# Changing a nanobody against an FHA domain-containing protein

Target, an FHA domain-containing protein from Pseudomonadota: MGKIVHMVDGAYTREYQLNEGVFKIGRNVDNNVQLDDDSVSGYNTEISVKPSQYMEGLHDFWLKDLQSTNGTKVNGKRTKKCMLKHDDVVKVGMHEFKFIDEHQVARTRTRILINE

Starting nanobody, numbered sequentially along the chain: DVQLVESGGGLVQAGGSLRLSCAASGFTSDDDSMYWGRQAPGKGREWVSGIYGDGGSKAYASSVKGRFTISRDNAKNTLYLQMNNLKPEDTALYYCVKIVWRKLGENRWRLTRTYWGQGTQVTVSS

Modelled complex:
Amino acid sequence: MGKIVHMVDGAYTREYQLNEGVFKIGRNVDNNVQLDDDSVSGYNTEISVKPSQYMEGLHDFWLKDLQSTNGTKVNGKRTKKCMLKHDDVVKVGMHEFKFIDEHQVARTRTRILINE
Amino acid sequence: DVQLVESGGGLVQAGGSLRLSCAASGFTSDDDSMYWGRQAPGKGREWVSGIYGDGGSKAYASSVKGRFTISRDNAKNTLYLQMNNLKPEDTALYYCVKIVWRKLGENRWRLTRTYWGQGTQVTVSS
């Protein structure tokens, strides 16, 4: 299982579960996350979630830019397609999302979600 | 028009205290999260403290934990930051941020907008 966490200045604001299938981010209302951001294309970014070929019970998370006008950045670099790794930061328009692989969540989740 | 206005900054000696306020106006009763950030000269923005979710959970950066207290007065639409035992390292422009969203259906959300205040300067002399 995996999720993306919306962040502002590195701080958690809301999380979104990544279930098997396709998760879309963009300006149009039928995305999973609709962004009210003029710099974001109607269909900007897609995350495809498929069972791993090699590791039973795990998933592969593939990010793809949907030929957006301003692109998709992963860890600060404009990216057309990549496999997401735990702690990758995805930027769409002015919005940042951190990818969390839930098999590793205990080691990093405490620092991200509860900074006490 | 929607607006976030910070106040309460100023010059203070190390060890002193300040209380920052962020007045929010023009907003509807949507779901939100609010936080304080700061930016020191020549540095990037740093998250300081936030109030999140429907229960008002609070969180603090490790650098301010135990010294800063965040609070919110919903009747006045105002977010507060009580800053005690201030250090020169706390010198920065402090700004508040409001994040508004709405659930549209199963596995669908709209992030309506992130709103930013202009900030209030805090200067801590040694």
């Amino acid at each position: 299982m995996g999720k993306i966490v919306h962040m502002v200045d590195g701080a958690y604001t809301r999380e979104y579960q990544l279930n098997e299938g396709v998760f879309k981010i963009g300006r149009n209302v039928d995305n999973n996350v609709q962004l009210d951001d003029d710099s974001v294309s109607g269909y900007n970014t897609e995350i495809s979630v498929k069972p791993s070929q090699y590791m039973e019970g795990l998933h592969d998370f593939w990010l793809k830019d949907l030929q957006s006008t301003n692109g998709t950045k992963v860890n600060g670099k404009r990216t057309k397609k990549c496999m997401l790794k735990h702690d990758d930061v995805v930027k769409v328009g002015m919005h940042e999302f951190k990818f969390i692989d839930e098999h590793q969540v205990a080691r990093t989740r405490t620092r991200i979600l509860i900074n006490e | 028009d929607v607006q976030l206005v910070e106040s309460g900054g100023g010059l203070v000696q190390a060890g002193g205290s300040l209380r920052l306020s962020c007045a929010a106006s023009g907003f509807t009763s949507d779901d939100d999260s609010m936080y304080w950030g700061r930016q020191a000269p020549g540095k990037g923005r740093e998250w300081v403290s936030g109030i999140y979710g429907d229960g008002g959970s609070k969180a603090y950066a490790s650098s301010v934990k135990g010294r800063f207290t965040i609070s919110r007065d919903n009747a006045k639409n105002t977010l507060y930051l009580q800053m005690n035992n201030l250090k020169p390292e706390d010198t920065a422009l402090y700004y508040c941020v409001k994040i508004v969203w709405r659930k549209l259906g199963e596995n669908r959300w709209r992030l309506t907008r992130t709103y930013w205040g202009q900030g209030t300067q805090v200067t801590v002399s040694s």

All structures and outcomes here come from computation, and no affinity has been measured.

## 1. Positions 52 and 108

What happens on changing the nanobody's tyrosine 52 to glutamate and arginine 108 to lysine? Tyr52 in CDR2 rests against target Tyr12 and Thr13, while Arg108 in CDR3 hydrogen-bonds to the backbone of target Val29.

Prediction: The modelled interface deteriorates relative to the parent sequence, the best design so far, and no reliable pose emerges. Glutamate may suit this packing site poorly, or lysine may miss arginine's hydrogen bond.

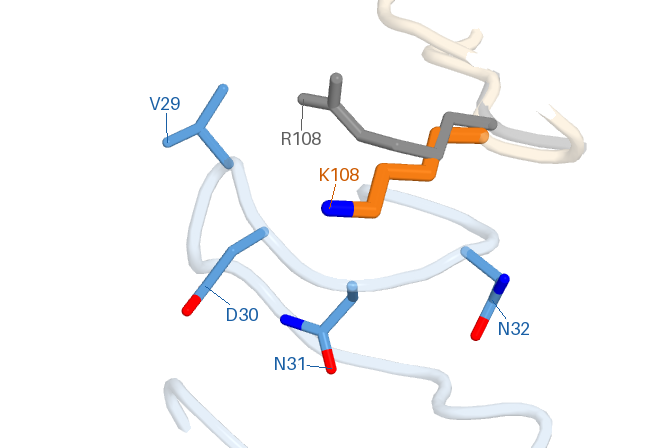
Arginine 108 to lysine near target Val29 to Asn32, with the old side chain gray, the new one orange and target residues blue. The close-ups each come from a single predicted structure, whose polar contacts are dashed; only those that persist from model to model count as bonds in the text.

## 2. Position 52

How does tyrosine 52 to valine fare alone, replacing the ring beside target Tyr12 and Thr13?

Prediction: Predicted affinity decreases, and the nanobody cannot be placed with confidence. Valine may be too short to cover both residues.

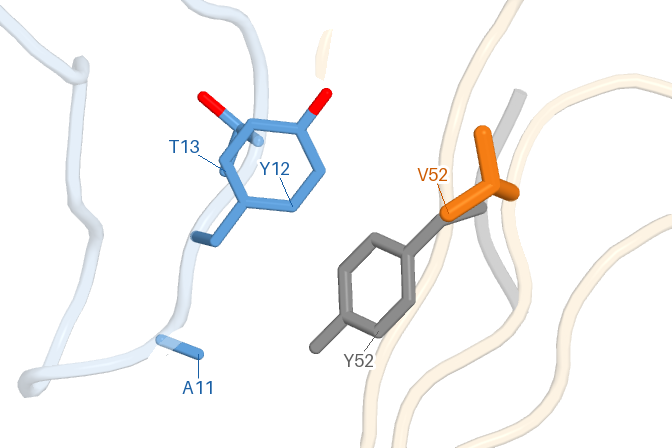
Tyrosine 52 to valine, laid onto the parent's pose, beside target Ala11, Tyr12 and Thr13.

## 3. Positions 102, 103, 110 and 113

What follows from arginine 102 to lysine, lysine 103 to proline, arginine 110 to valine and arginine 113 to lysine, all in CDR3? The first two lack steady contacts, Arg110 lies against target Gln34, and Arg113 grazes target Asp36.

Prediction: The variant is computed to be unfavorable, with an uncertain pose. Lost packing or a loop reshaped by proline could be responsible.

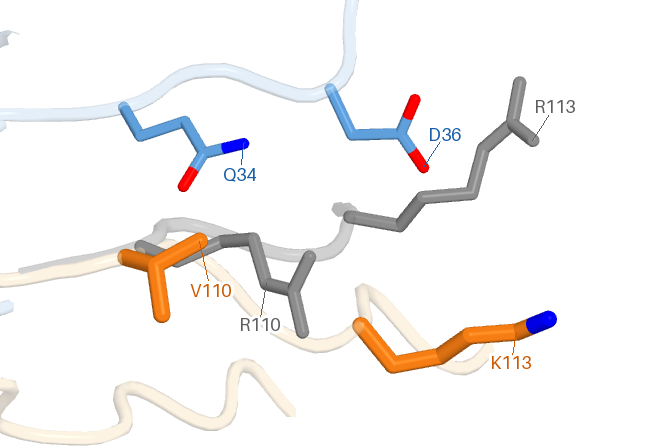
Arginine 110 to valine and arginine 113 to lysine near target Gln34 and Asp36.

## 4. Position 35

What does tyrosine 35 to leucine do in CDR1, where the tyrosine contacts target Val8 and hydrogen-bonds to target Asp9?

Prediction: The modelled interface improves, making this the parent sequence. Leu35 keeps the Val8 contact without the hydrogen bond, while nanobody Ser33, Trp47 and Trp101 gain packing on target Thr13, Gly10 and His6, respectively. A smaller side chain probably lets the surfaces settle closer.

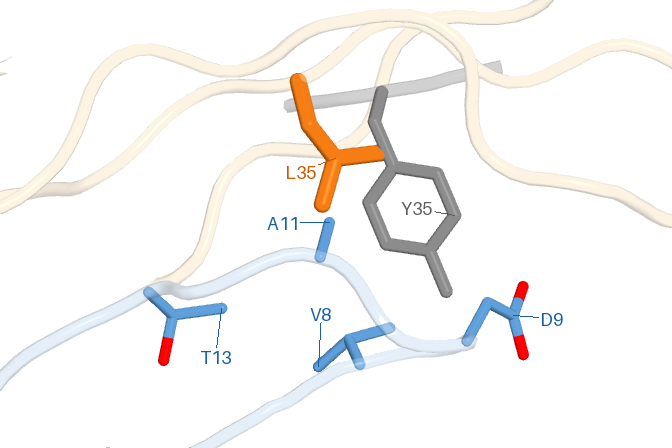
Tyrosine 35 to leucine among target Val8, Asp9, Ala11 and Thr13.

## 5. Positions 99 and 108

What comes of isoleucine 99 to glutamate with arginine 108 to glutamine? Ile99 in CDR3 meets target Val8 and Thr13, and Arg108 bonds to the target's Val29 backbone.

Prediction: A large predicted loss follows, leaving no dependable pose. Burying a charge beside Val8 is probably costly, although the change at 108 may contribute.

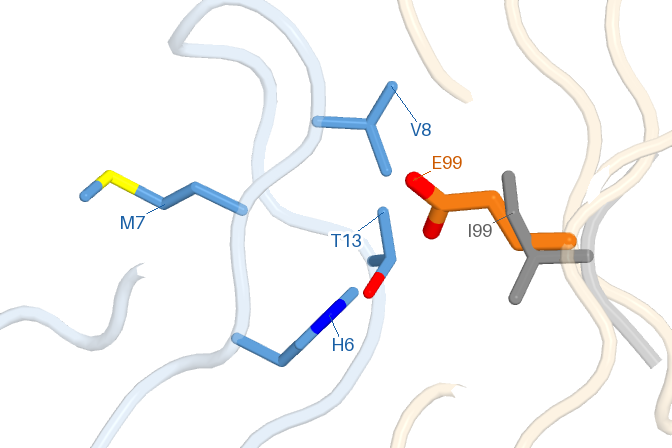
Isoleucine 99 to glutamate, laid onto the parent's pose, near target His6, Val8 and Thr13.

## 6. Positions 52 and 99

How does the interface respond to tyrosine 52 to isoleucine and isoleucine 99 to valine? Both old residues touch target Thr13, with Tyr52 also reaching Tyr12 and Ile99 reaching Val8.

Prediction: Predicted affinity increases, and both changes are carried forward. Ile52 preserves both contacts, suggesting that a ring is unnecessary. Val99 keeps only Thr13, and nanobody Leu35, Trp47 and Trp101 each lose a contact, so the contacts do not explain the gain.

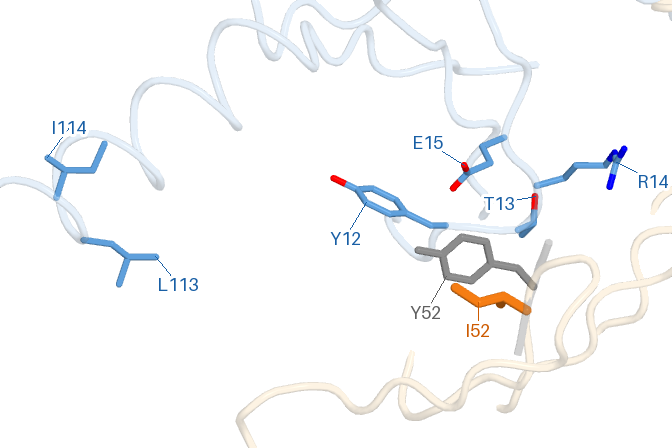
Tyrosine 52 to isoleucine beside target Tyr12, Thr13, Arg14 and Glu15.

## 7. Positions 58 and 112

What about lysine 58 to threonine and threonine 112 to tyrosine? Lys58 in CDR2 has no lasting contact, and Thr112 in CDR3 only brushes target Asp36.

Prediction: The pair brings a large predicted gain and joins the parent sequence. Thr58 makes no steady contact, and Tyr112 lightly touches target Asp36 and His95. Nanobody Gly53 gains a backbone hydrogen bond with target Thr13, while Val99 and Leu111 gain packing on target His6 and Phe97, respectively. The benefit may therefore be indirect.

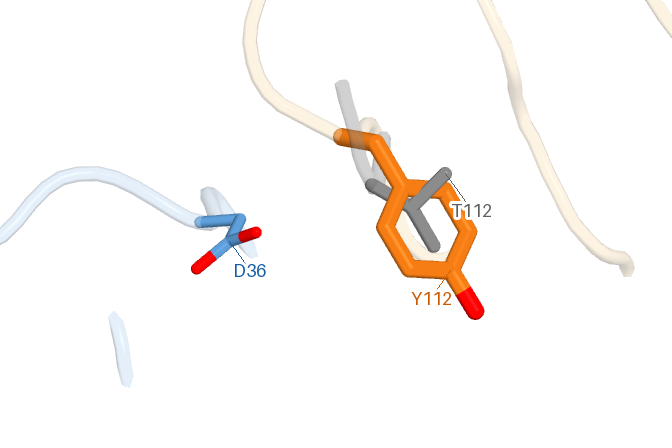
Threonine 112 to tyrosine beside target Asp36.

## 8. Position 35

What is the effect of leucine 35 to valine, where leucine now just skims target Val8, Ala11 and Thr13?

Prediction: The modelled interface deteriorates sharply. Val35 packs against target Ala11, but despite gains elsewhere, the nanobody loses Gly53's bond to target Thr13, Tyr95's bond to Asp9 and Val99's contact with His6. Valine seems to shift the fit in this particular sequence.

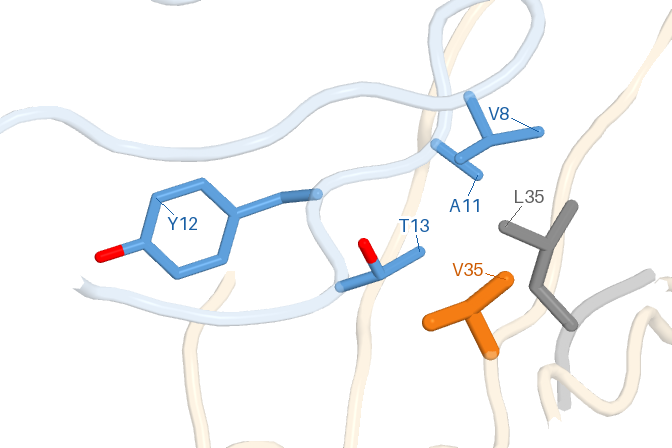
Leucine 35 to valine near target Val8, Ala11 and Thr13.

## 9. Positions 35, 52, 59 and 113

How do leucine 35 to isoleucine, isoleucine 52 to valine, alanine 59 to proline and arginine 113 to serine combine? On the target, Leu35 skims Val8, Ala11 and Thr13, Ile52 covers Tyr12 and Thr13, and Arg113 brushes Asp36 and His95. Ala59 has no steady partner.

Prediction: Predicted affinity decreases greatly. Ile35 meets target Val8 and Ala11, Val52 reaches only Tyr12, and Pro59 and Ser113 make no steady contacts. The three contacts that nanobody Gly53, Val99 and Leu111 gained in variant 7 vanish, suggesting a looser fit.

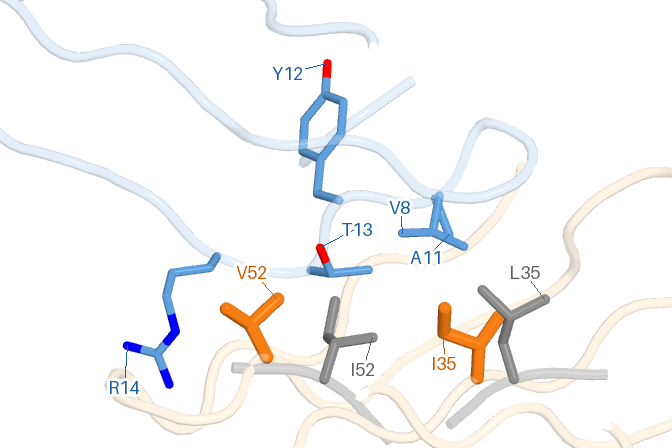
Isoleucine 52 to valine and leucine 35 to isoleucine near target Val8 and Ala11 to Arg14.

## 10. Positions 35 and 108

What results from leucine 35 to proline and arginine 108 to tyrosine? Leu35 lightly touches target Val8, Ala11 and Thr13, and Arg108 bonds to the target's Val29 backbone.

Prediction: The combination is computed to be strongly unfavorable, with no trustworthy pose. Proline could distort the nanobody's strand, and tyrosine may fail to replace arginine's bond.

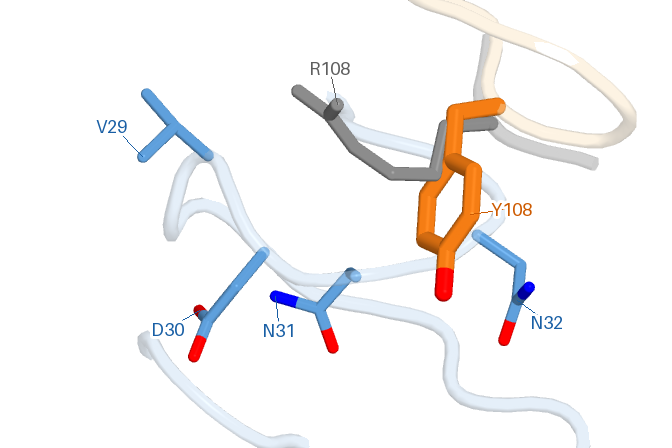
Arginine 108 to tyrosine near target Val29 to Asn32.

## 11. Positions 101 and 110

What happens with tryptophan 101 to tyrosine and arginine 110 to histidine? Trp101 in CDR3 leans on target Arg14, while Arg110 contacts target Gln34 and now forms a salt bridge with Asp36.

Prediction: The predicted loss is large. Tyr101 keeps target Arg14 and hydrogen-bonds to Thr13. His110 keeps Gln34, and the Asp36 bridge passes to nanobody Arg113. However, nanobody Asp54 loses its bridge to target Arg14, Gly53 its Thr13 bond and Val99 its His6 contact. Tryptophan's broader ring may support that arrangement.

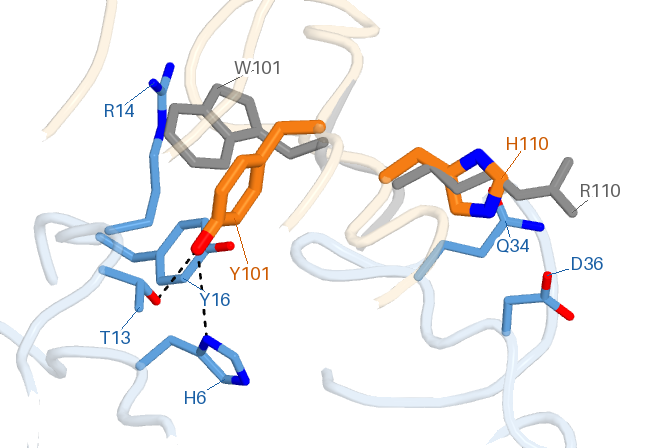
Tryptophan 101 to tyrosine and arginine 110 to histidine near target Thr13, Arg14, Gln34 and Asp36.

## 12. Positions 52, 108, 110 and 113

How does a variant with isoleucine 52 to tyrosine, arginine 108 to glutamine, arginine 110 to valine and arginine 113 to lysine compare? Ile52 covers target Tyr12 and Thr13. The arginines contact, in order, the target's Val29 backbone, Gln34 and Asp36, and, faintly, Asp36 and His95.

Prediction: The modelled interface deteriorates severely, and its pose is unresolved. Replacing three arginines may remove too many polar contacts, but no single cause is isolated.

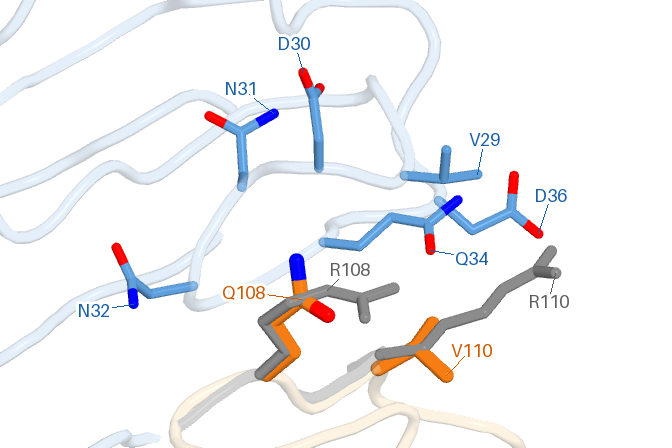
Arginine 108 to glutamine and arginine 110 to valine near target Val29, Gln34 and Asp36.

## 13. Positions 35, 53, 100 and 106

What follows from leucine 35 to valine, glycine 53 to glutamine, valine 100 to proline and glutamate 106 to proline? Leu35 skims target Val8, Ala11 and Thr13, and Gly53 in CDR2 shares a backbone hydrogen bond with Thr13. Neither CDR3 residue has a steady contact.

Prediction: This variant is computed to be favorable and becomes the parent sequence. Gln53 retains the Thr13 bond, packs on target Arg14, and adds hydrogen bonds to Arg14 and the Glu15 backbone. Val35 meets Ala11, while nanobody Val99 and Thr114 each lose a contact. The prolines have no steady partners but may stiffen CDR3. Given variant 8, valine's effect evidently depends on accompanying changes.

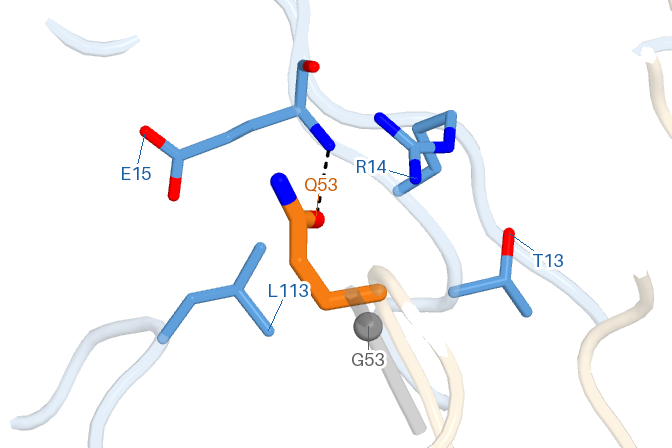
Glycine 53 to glutamine beside target Thr13, Arg14 and Glu15.

## 14. Positions 53 and 55

What do glutamine 53 to glycine and glycine 55 to threonine do? Gln53 engages target Thr13 to Glu15, whereas Gly55 has no steady partner.

Prediction: Predicted affinity is about the same, and the parent sequence stays. Neither new residue holds a contact, and nanobody Ile52 and Val99 lose target Tyr12 and His6, respectively. These losses leave the tie unexplained, but suggest that Gln53 is dispensable.

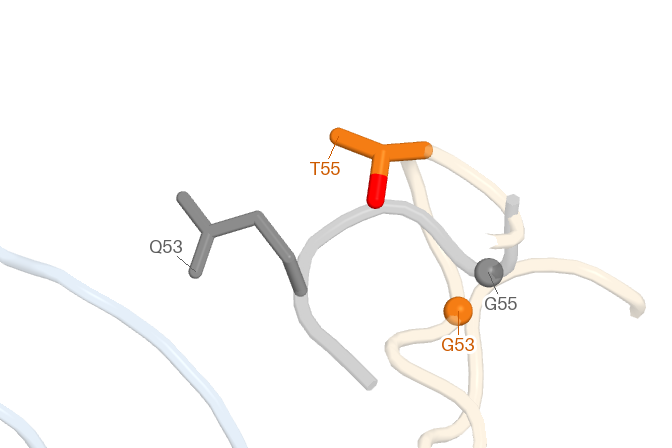
Glutamine 53 to glycine and glycine 55 to threonine, with the old nanobody laid onto the new pose and no target residue close enough to draw.

## 15. Positions 35 and 110

What comes of valine 35 to isoleucine and arginine 110 to phenylalanine? Val35 touches target Ala11, and Arg110 contacts target Gln34 and bridges to Asp36.

Prediction: The modelled interface is essentially unchanged, so neither change is kept. Ile35 still meets Ala11, and Phe110 lies against Gln34 and Asp36, perhaps compensating for the lost salt bridge. Nanobody Asp54 and Val97 lose contact with target Arg14 and Val8, respectively.

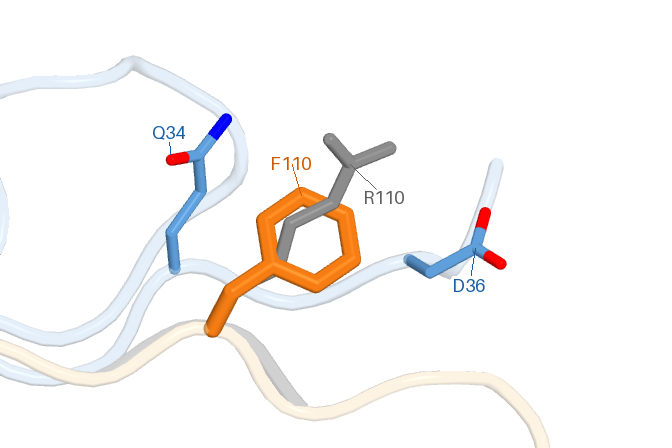
Arginine 110 to phenylalanine beside target Gln34 and Asp36.

## What does this target want from a binder?

Variant 13 is the best overall, with a confidently modelled interface and a large predicted gain over the start.

Final sequence: DVQLVESGGGLVQAGGSLRLSCAASGFTSDDDSMVWGRQAPGKGREWVSGIIQDGGSTAYASSVKGRFTISRDNAKNTLYLQMNNLKPEDTALYYCVKVPWRKLGPNRWRLYRTYWGQGTQVTVSS

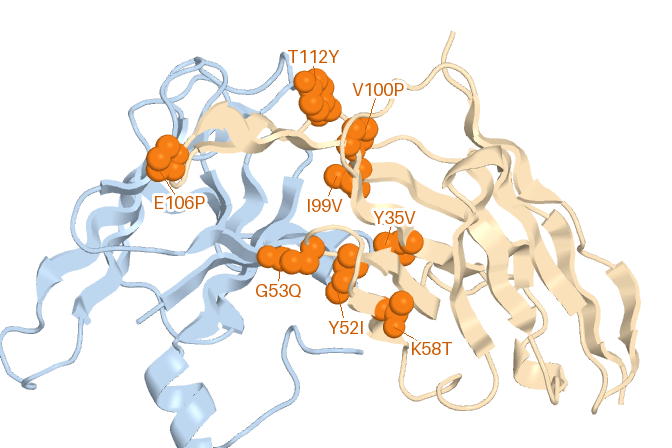
The final complex, with the target pale blue, the nanobody pale orange and side chains that differ from the start as orange spheres.

The predictions favor a CDR3 that pairs backbone to backbone with target Asn32, Gln34 and Asp36. Within it, the nanobody's aromatic Trp109 covers target Arg14 and Tyr16, and hydrophobic Leu111 meets target His6, Leu35, His95 and Phe97. In the framework, Arg45 and Tyr95 supply polar partners for target Asp9, while Trp47 and Trp116 pack along target Val8 to Ala11. These residues were never varied, so their importance is inferred from contacts.

Among the changed positions, the models favor compact aliphatic side chains at nanobody 35 and 99, with the choice at 35 depending on context, and isoleucine at 52. They also favor Thr58 with Tyr112, and Val35 with Gln53, Pro100 and Pro106, each as a group. Position 110 appears to accept arginine or phenylalanine.

The predictions argue against valine at 52. More tentatively, since these changes never came alone, they disfavor glutamate at 52 or 99, proline at 35, valine at 110, and replacing Trp101 or Arg108.